# Side-chain edits in a nanobody designed against a BrnT family toxin

Target, a bacterial BrnT family toxin: MEFEWDDDKSEACLRQRGFDFAYATQVFFDPGRTVLPDDRMIYGEVRYQVYGTVTGRLFVVVFTQRGGRFRIISARKANQREVKRYGRLQN

Starting nanobody (VHH): EVQLLESGGGEVQPGGSLRLSCAASGFRIILFEMSWYRQAPGKQREWVSTIEIIGFTKYAESVKGRFTISRDNAKNTLYLQMSSLRAEDTAVYYCAAKIYRREDWEIIEYWGQGTLVTVKP

Modelled complex:
């Protein structure tokens, strides 16, 4: 599994949120992850959201698939509503 | 309208191979977790294999090393390559698609009608 992203966006994420996209890729390897389609298509590419836990905290990563790679578009910590909903799926 | 149409079943000798196909219409399989299940006569339906949205594959222990799940997103088709077939693999094989509805995260499932695989004694 290979990842790519805009380096400026990853650096902005690190400055603003305290982690970069490389750190966020760990979500993709969480066995408890949940993948949802996004309702938007950008440039004809399907967008996805993946929810998964990194070091005990739930993250949300928005990505697309490009030629066998996952392009990370954004990453953030999940809000409280999302944590609660995610917990229900794990039962 | 959503449809899953399985094909490729038939009769085969023990040790033989078959390739099952599941053509999807009315939705894009790239958005779904896609699975194969099977049901032998008089038995409960059992899970065979899954390909996740992000591409990880999983297999029931009974088929590991003999079956390979794959998909062709451009053809909107799911496949099951079966090899080293045994009598216990005789069953109706079903294609299934699962998606979480974004707004409430409820599960929506679609099922095909099945294709019969018979492994001769």
């Amino acid at each position: 599994m290979e990842f790519e992203w805009d380096d400026d966006k990853s650096e902005a994420c690190l400055r603003q949120r305290g982690f970069d996209f490389a750190y966020a890729t760990q979500v993709f390897f969480d066995p408890g992850r949940t993948v949802l389609p996004d309702d938007r298509m950008i440039y004809g590419e399907v967008r996805y959201q993946v929810y998964g836990t990194v070091t005990g905290r739930l993250f949300v990563v928005v990505f697309t698939q490009r030629g066998g790679r996952f392009r990370i578009i954004s990453a953030r910590k999940a809000n409280q509503r999302e944590v609660k909903r995610y917990g229900r799926l794990q039962n | 309208e959503v449809q899953l149409l399985e094909s490729g079943g038939g009769e085969v000798q023990p040790g033989g191979s078959l390739r099952l196909s599941c053509a999807a219409s009315g939705f894009r399989i790239i958005l779904f977790e896609m699975s194969w299940y099977r049901q032998a006569p008089g038995k409960q339906r059992e899970w065979v294999s899954t390909i996740e949205i992000i591409g990880f594959t999983k297999y029931a222990e009974s088929v590991k090393g003999r079956f390979t799940i794959s998909r062709d997103n451009a053809k909107n088709t799911l496949y099951l390559q079966m090899s080293s077939l045994r009598a216990e693999d005789t069953a109706v094989y079903y294609c299934a698609a699962k998606i979480y509805r974004r707004e409430d995260w409820e599960i929506i499932e679609y099922w095909g009608q099945g294709t019969l695989v018979t492994v001769k004694p």

The site spans the target's R33–R40 segment, strand residues including Y48, F63 and F70, and a helical patch around R85, Y86 and L89. Numbering is sequential along each chain, not by an antibody scheme. All structures and binding outcomes here are computed, not measured. Each mutant is made from, and compared with, the best design so far, called the baseline.

## 1. R28S/F56N

Binder R28 in CDR1 has no persistent partner, while F56 in CDR2 rests against target M1 and R33. The predicted affinity conferred by R28S/F56N trails that of the baseline. No reliable pose emerges, and the edits' effects cannot be separated.

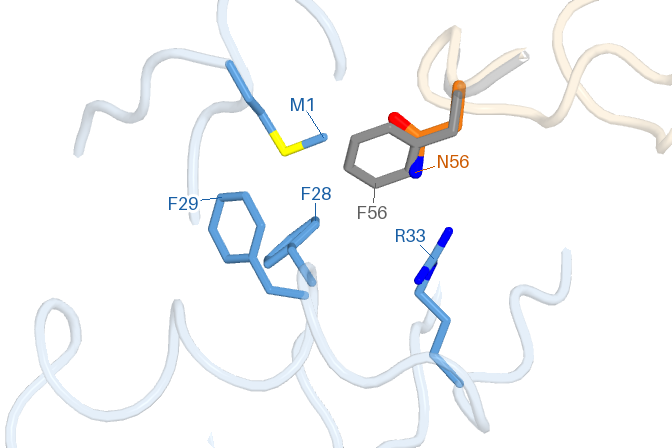
F56N overlaid on the baseline pose near target M1, F28, F29 and R33, with the old side chain gray, the new one orange and target residues blue. Throughout, dashed lines are the polar contacts of just the one model drawn; the text counts only contacts that most of the models share.

## 2. I30F/I54A/F56N/W105F

Binder I30 makes a backbone hydrogen bond to target Y48. I54 touches target R33, V35, F63 and F70; F56 meets M1 and R33; and W105 sits among L36, Y51, R85, Y86 and L89. The combination is predicted to be strongly destabilizing for binding. Its pose is uncertain, but shrinking several hydrophobic side chains plausibly removes too much packing.

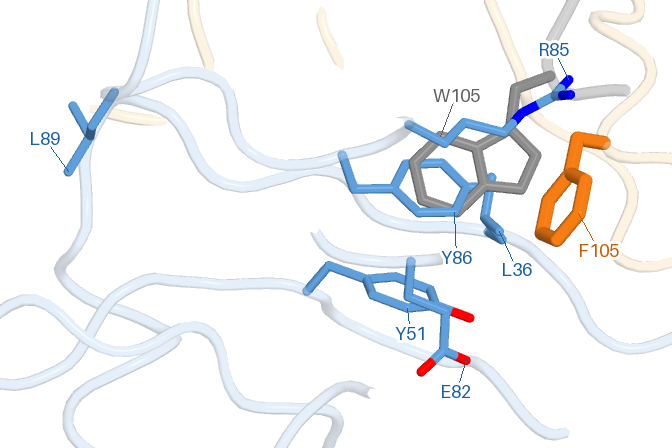
W105F among target L36, Y51, R85, Y86 and L89.

## 3. I30L/I53F

Binder I30 and I53 form backbone hydrogen bonds to target Y48 and Q65, respectively, and I53 also contacts target V35 and Y48. Modelled affinity after I30L/I53F stands below that of the baseline. No dependable pose is available, though either change of shape might disturb these bonds.

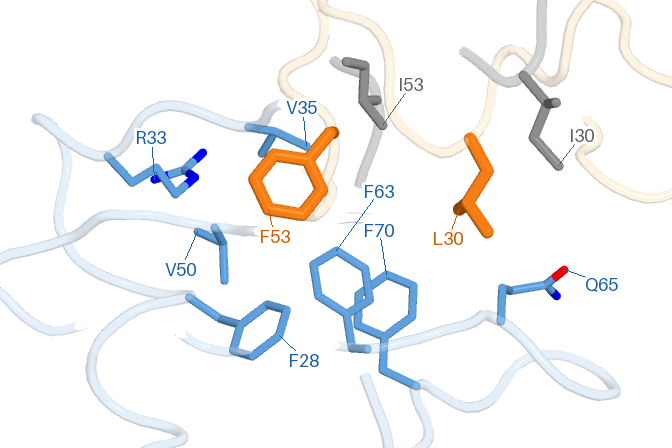
I53F and I30L with target V35, F63, Q65 and F70.

## 4. F56N/Y100R

Binder F56 touches target M1 and R33, and Y100 in CDR3 lies against target T34, L36 and L89. Upon F56N/Y100R, the complex is predicted to form more readily, and this mutant becomes the baseline. R100 keeps tyrosine's partners, probably through its long aliphatic stem. N56 only grazes its neighbours, and binder R102 loses a hydrogen bond to the target P37 backbone, so the contacts leave the gain unexplained.

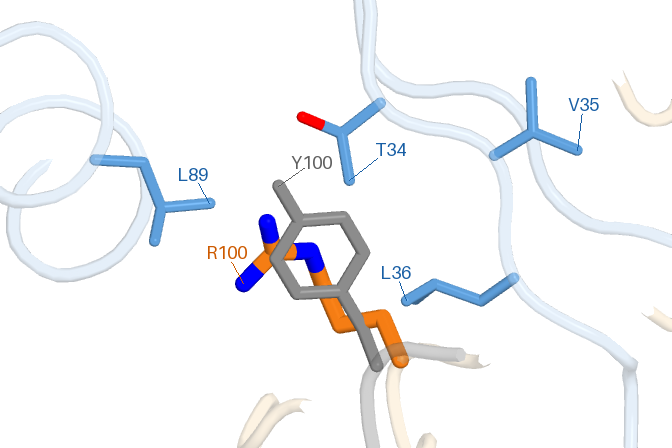
Y100R beside target T34, V35, L36 and L89.

## 5. I30V/I54L

Binder I30 touches target V46 and hydrogen-bonds to Y48, while I54 meets target R33, F63 and F70. Compared with the baseline, the mutant shows essentially no change in predicted affinity and is not retained. V30 keeps the backbone bond but loses V46, whereas L54 adds target M1, F28 and V35. The edits may be individually harmless or may offset each other.

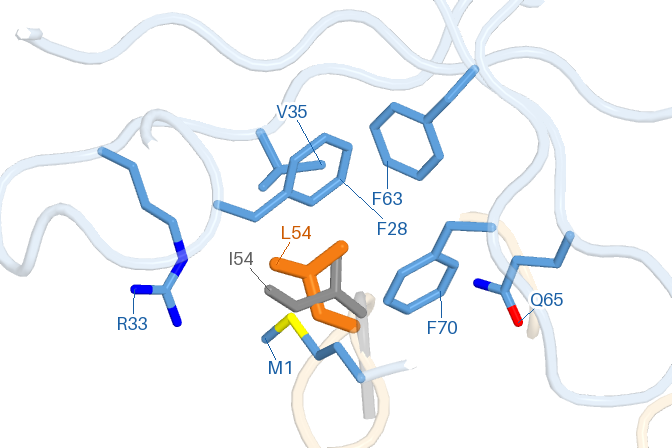
I54L among target M1, F28, R33, V35, F63 and F70.

## 6. W105Q

Binder W105 nestles among target L36, Y51, R85, Y86 and L89. The computed affinity conferred by W105Q falls far short of the baseline's. No pose is well defined. Glutamine, smaller and polar, probably cannot replace the broad indole ring on this largely hydrophobic patch.

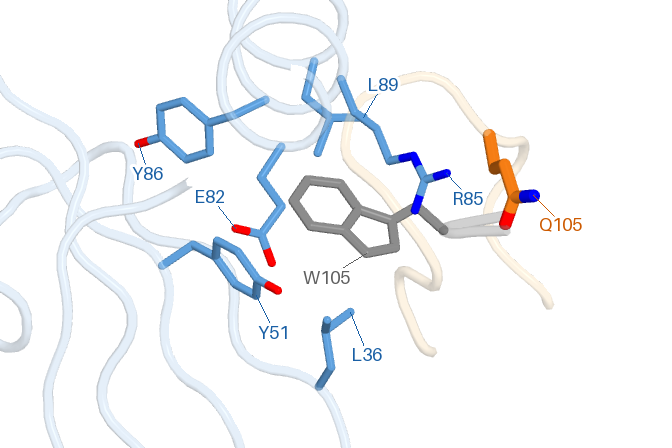
W105Q overlaid on the baseline pose with target L36, Y51, R85, Y86 and L89.

## 7. E52T/I99P

Binder E52 forms a salt bridge with target R33, and I99 touches target P37. The predicted effect is a severe destabilization of binding. The pose is unresolved; losing the charge pair, constraining CDR3 with proline, or both could be responsible.

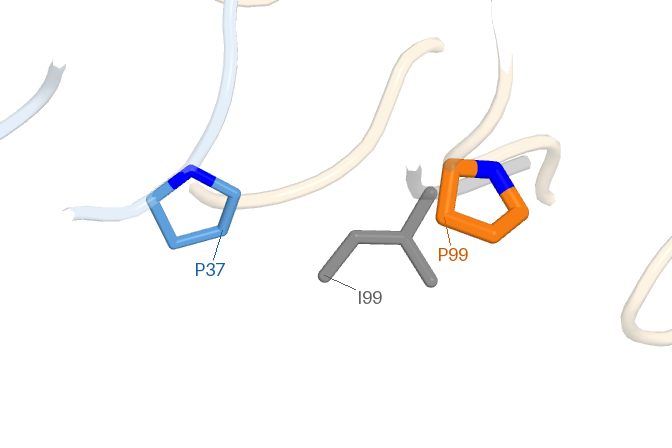
I99P overlaid on the baseline pose beside target P37.

## 8. R100Y

Binder R100 lies along target T34, L36 and L89. Predicted affinity after R100Y stands below that of the baseline. This isolated reversal favors arginine, but tyrosine touches the same residues. The difference may involve charge or the lost contact between binder L31 and target P37.

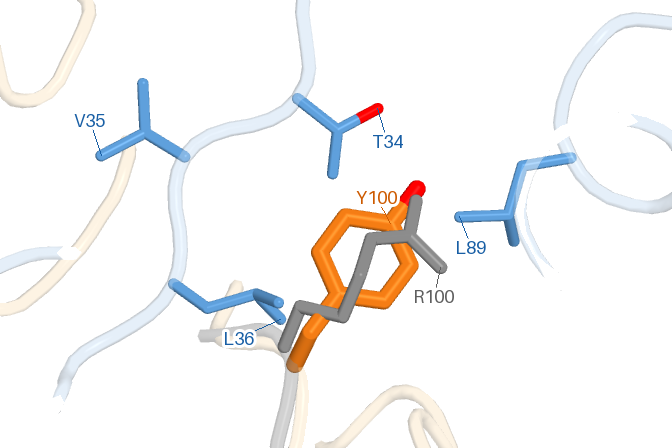
R100Y beside target T34, V35, L36 and L89.

## 9. R101M

Binder R101 only brushes target L36. Upon R101M, the complex is expected to form far less readily. The mutant has no trustworthy pose, and so marginal a contact does not explain the loss.

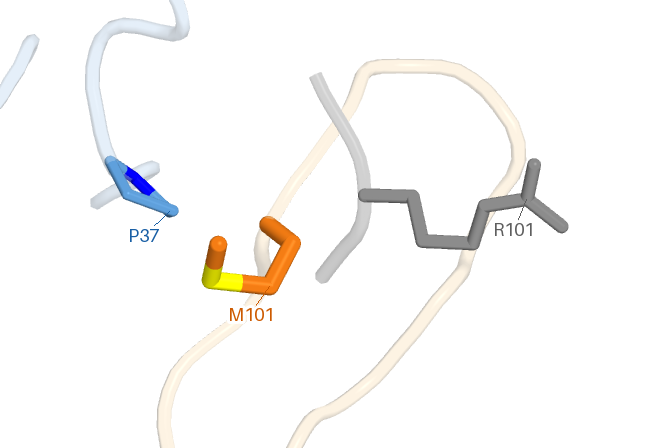
R101M near target P37.

## 10. D104V

Binder D104 makes glancing contact with target R85. Relative to the baseline, the mutant shows a loss of predicted affinity. V104 finds no lasting partner, suggesting that a nonpolar side chain is poorly suited to this edge of the interface.

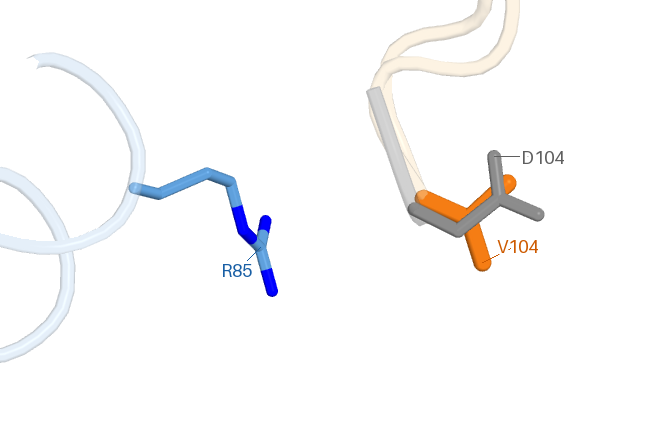
D104V near target R85.

## 11. R100Y/R102Y

Binder R100 contacts target T34, L36 and L89. Binder R102 forms a salt bridge with target D38, touches D39 and Q49, and lies near the like-charged R40. The modelled affinity conferred by the pair trails the baseline's by a wide margin. Y100 keeps its partners, Y102 touches only D38, and binder L31 loses target P37. The drop exceeds that for R100Y alone, suggesting that tyrosine at 102 suits this acidic stretch less well than arginine.

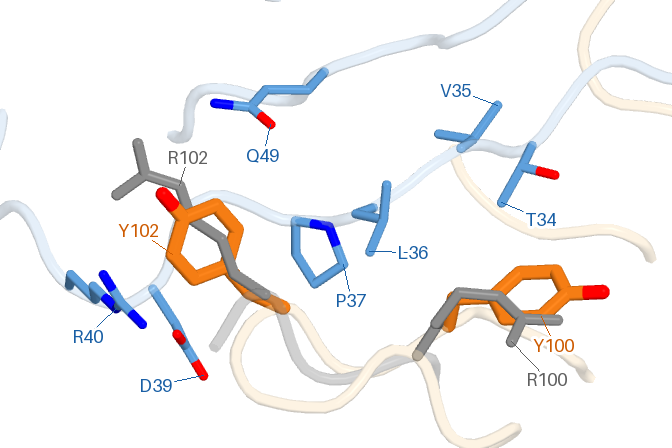
R102Y and R100Y with target T34, L36, P37, D39, R40 and Q49.

## 12. I54V

Binder I54 sits against target R33, F63 and F70. The edit is computed to destabilize binding. V54 retains both phenylalanines but loses R33, so it is probably too short to fill the pocket.

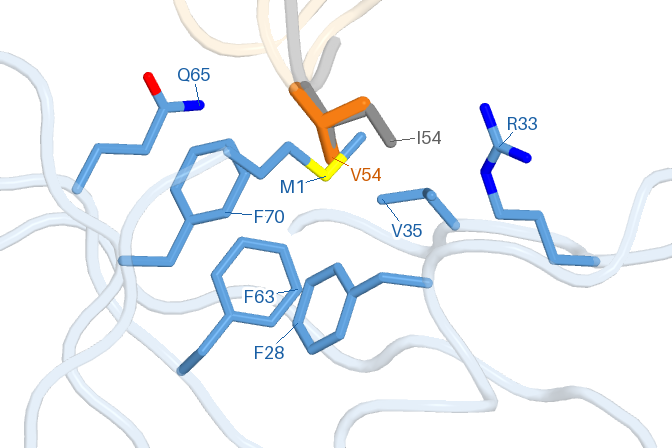
I54V among target R33, V35, F63 and F70.

## 13. I53M/R102T

Binder I53 contacts target V35 and Y48, with a backbone hydrogen bond to Q65, while R102 engages target D38, D39 and Q49. Predicted affinity after I53M/R102T lies below the baseline's. M53 keeps its packing but loses the bond, T102 reaches only target P37, and binder L31 loses P37. Any of these losses could contribute.

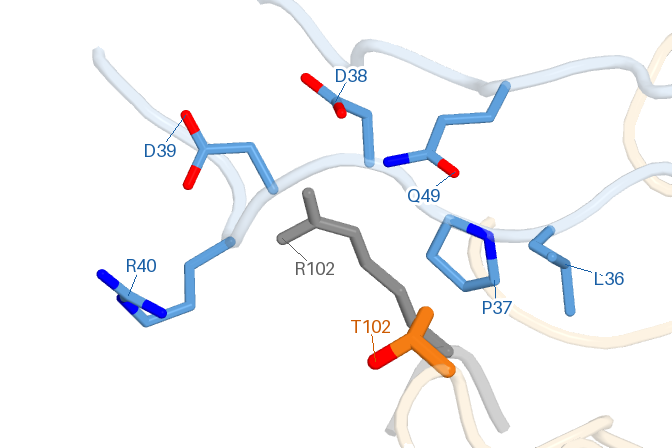
R102T near target P37, D38, D39, R40 and Q49.

## 14. R100N

Binder R100 spans target T34, L36 and L89. Upon R100N, the complex is predicted to form much less readily. No clear pose results. Asparagine probably lacks the reach and nonpolar surface that both arginine and tyrosine offer.

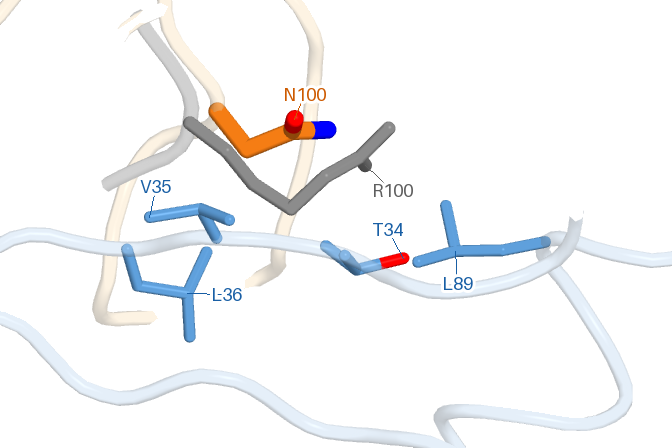
R100N beside target T34, V35, L36 and L89.

## 15. I54W

Binder I54 occupies the pocket lined by target R33, F63 and F70. Against the baseline, the mutant shows a large loss of computed affinity. W54 gains target M1 and V35 but loses F63. Binder E52 loses its salt bridge to target R33, and I53 its bond to target Q65, suggesting that the bulky ring displaces CDR2.

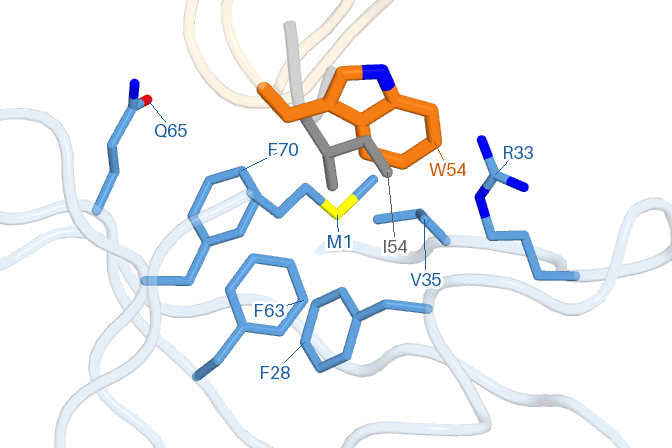
I54W among target M1, R33, V35, F63, Q65 and F70.

## 16. D104T

Binder D104 lightly contacts target R85. The predicted affinity conferred by D104T exceeds that of the baseline, and the edit is carried forward. T104 still only skims R85. Binder L31 now touches target D39 and binder R101 forms a salt bridge with it, while R102 loses its bridge to target D38. The benefit may therefore be indirect. Threonine resembles valine in shape, so its hydroxyl probably matters.

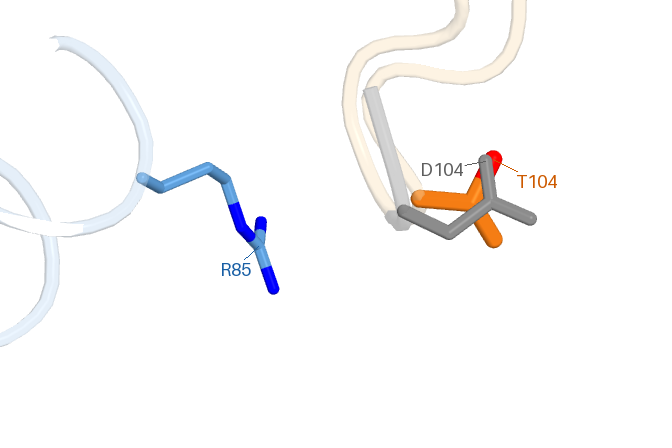
D104T near target R85.

## 17. I30Q/L31F/E52D/R100Y

Binder I30 hydrogen-bonds to target Y48; L31 touches target P37, D39 and V46; E52 pairs with target R33; and R100 contacts target L36 and L89. Together the edits are predicted to destabilize binding greatly. The pose is undetermined. R100Y is unfavorable on the preceding baseline, and the shorter D52 might reach R33 poorly, but no edit is isolated here.

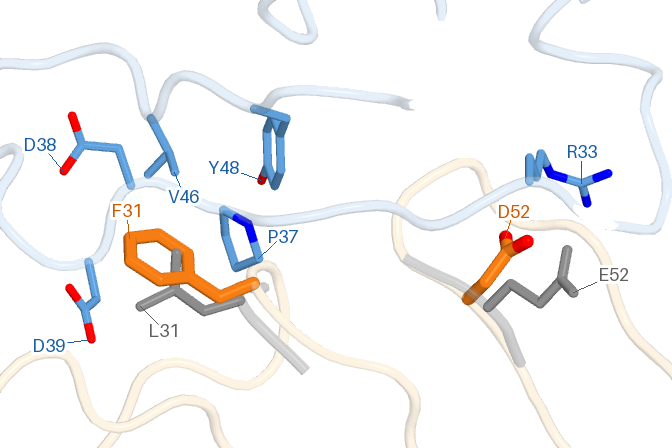
L31F and E52D overlaid on the baseline pose with target R33, P37, D39 and V46.

## 18. N56L/I99R/R101D/E103D

Binder N56 grazes target M1 and R33, I99 touches target P37, R101 pairs with target D39, and E103 brushes target R40 and R85. Modelled affinity after these edits stands above that of the baseline, and all four are kept. L56 rests against M1, and D103 makes a backbone hydrogen bond to R85. R99 retains P37 and takes over the D39 salt bridge, leaving D101 in faint contact with target L36. Binder R102 regains its bridge to target D38 but loses Q49. Pairing both target aspartates plausibly helps, although no single edit can be credited.

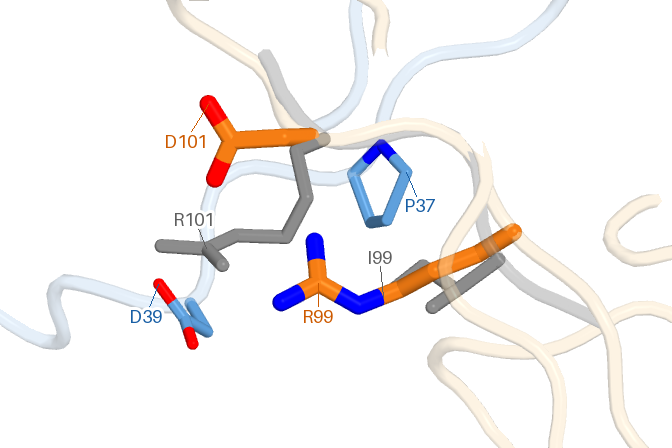
I99R and R101D near target P37 and D39.

## The final design and what the target favors

Mutant 18 is the best design overall: EVQLLESGGGEVQPGGSLRLSCAASGFRIILFEMSWYRQAPGKQREWVSTIEIIGLTKYAESVKGRFTISRDNAKNTLYLQMSSLRAEDTAVYYCAAKRRDRDTWEIIEYWGQGTLVTVKP

It differs from the start by F56L/I99R/Y100R/R101D/E103D/D104T. Its predicted binding is far better than the starting design's, with moderate confidence in the modelled interface.

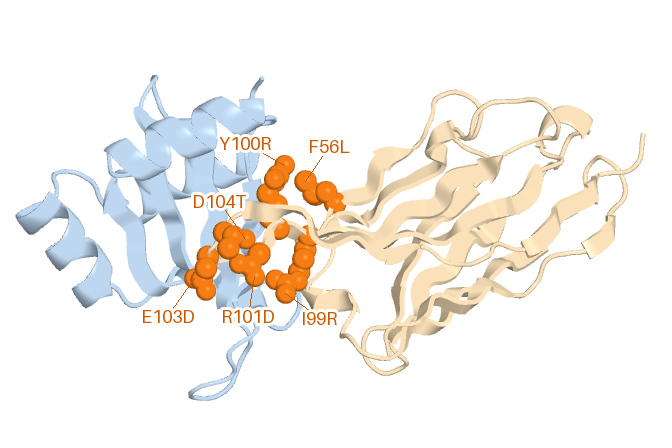
The final complex, with the target pale blue, the binder pale orange and side chains that differ from the start as orange spheres.

The predictions favor two hydrophobic anchors on the binder. One is tryptophan at 105, against target L36, Y51, R85, Y86 and L89. The other is a medium-sized aliphatic residue at 54, isoleucine or possibly leucine, against target F63 and F70. Binder I30 and I53 supply backbone hydrogen bonds to target Y48 and Q65, and binder L31 covers target P37, D39 and V46.

Around these anchors, the favored design matches charges: binder E52 with target R33, and binder R99 and R102 with target D39 and D38, although none of these binder residues is tested alone. At binder position 100, arginine is preferred to tyrosine despite similar packing. At 104, threonine is preferred to aspartate or valine.

The predictions argue against valine or tryptophan at 54, asparagine at 100 and glutamine at 105, where side-chain size appears important. They also disfavor methionine at 101 and valine at 104, so even a position with little target contact is not necessarily free to become hydrophobic.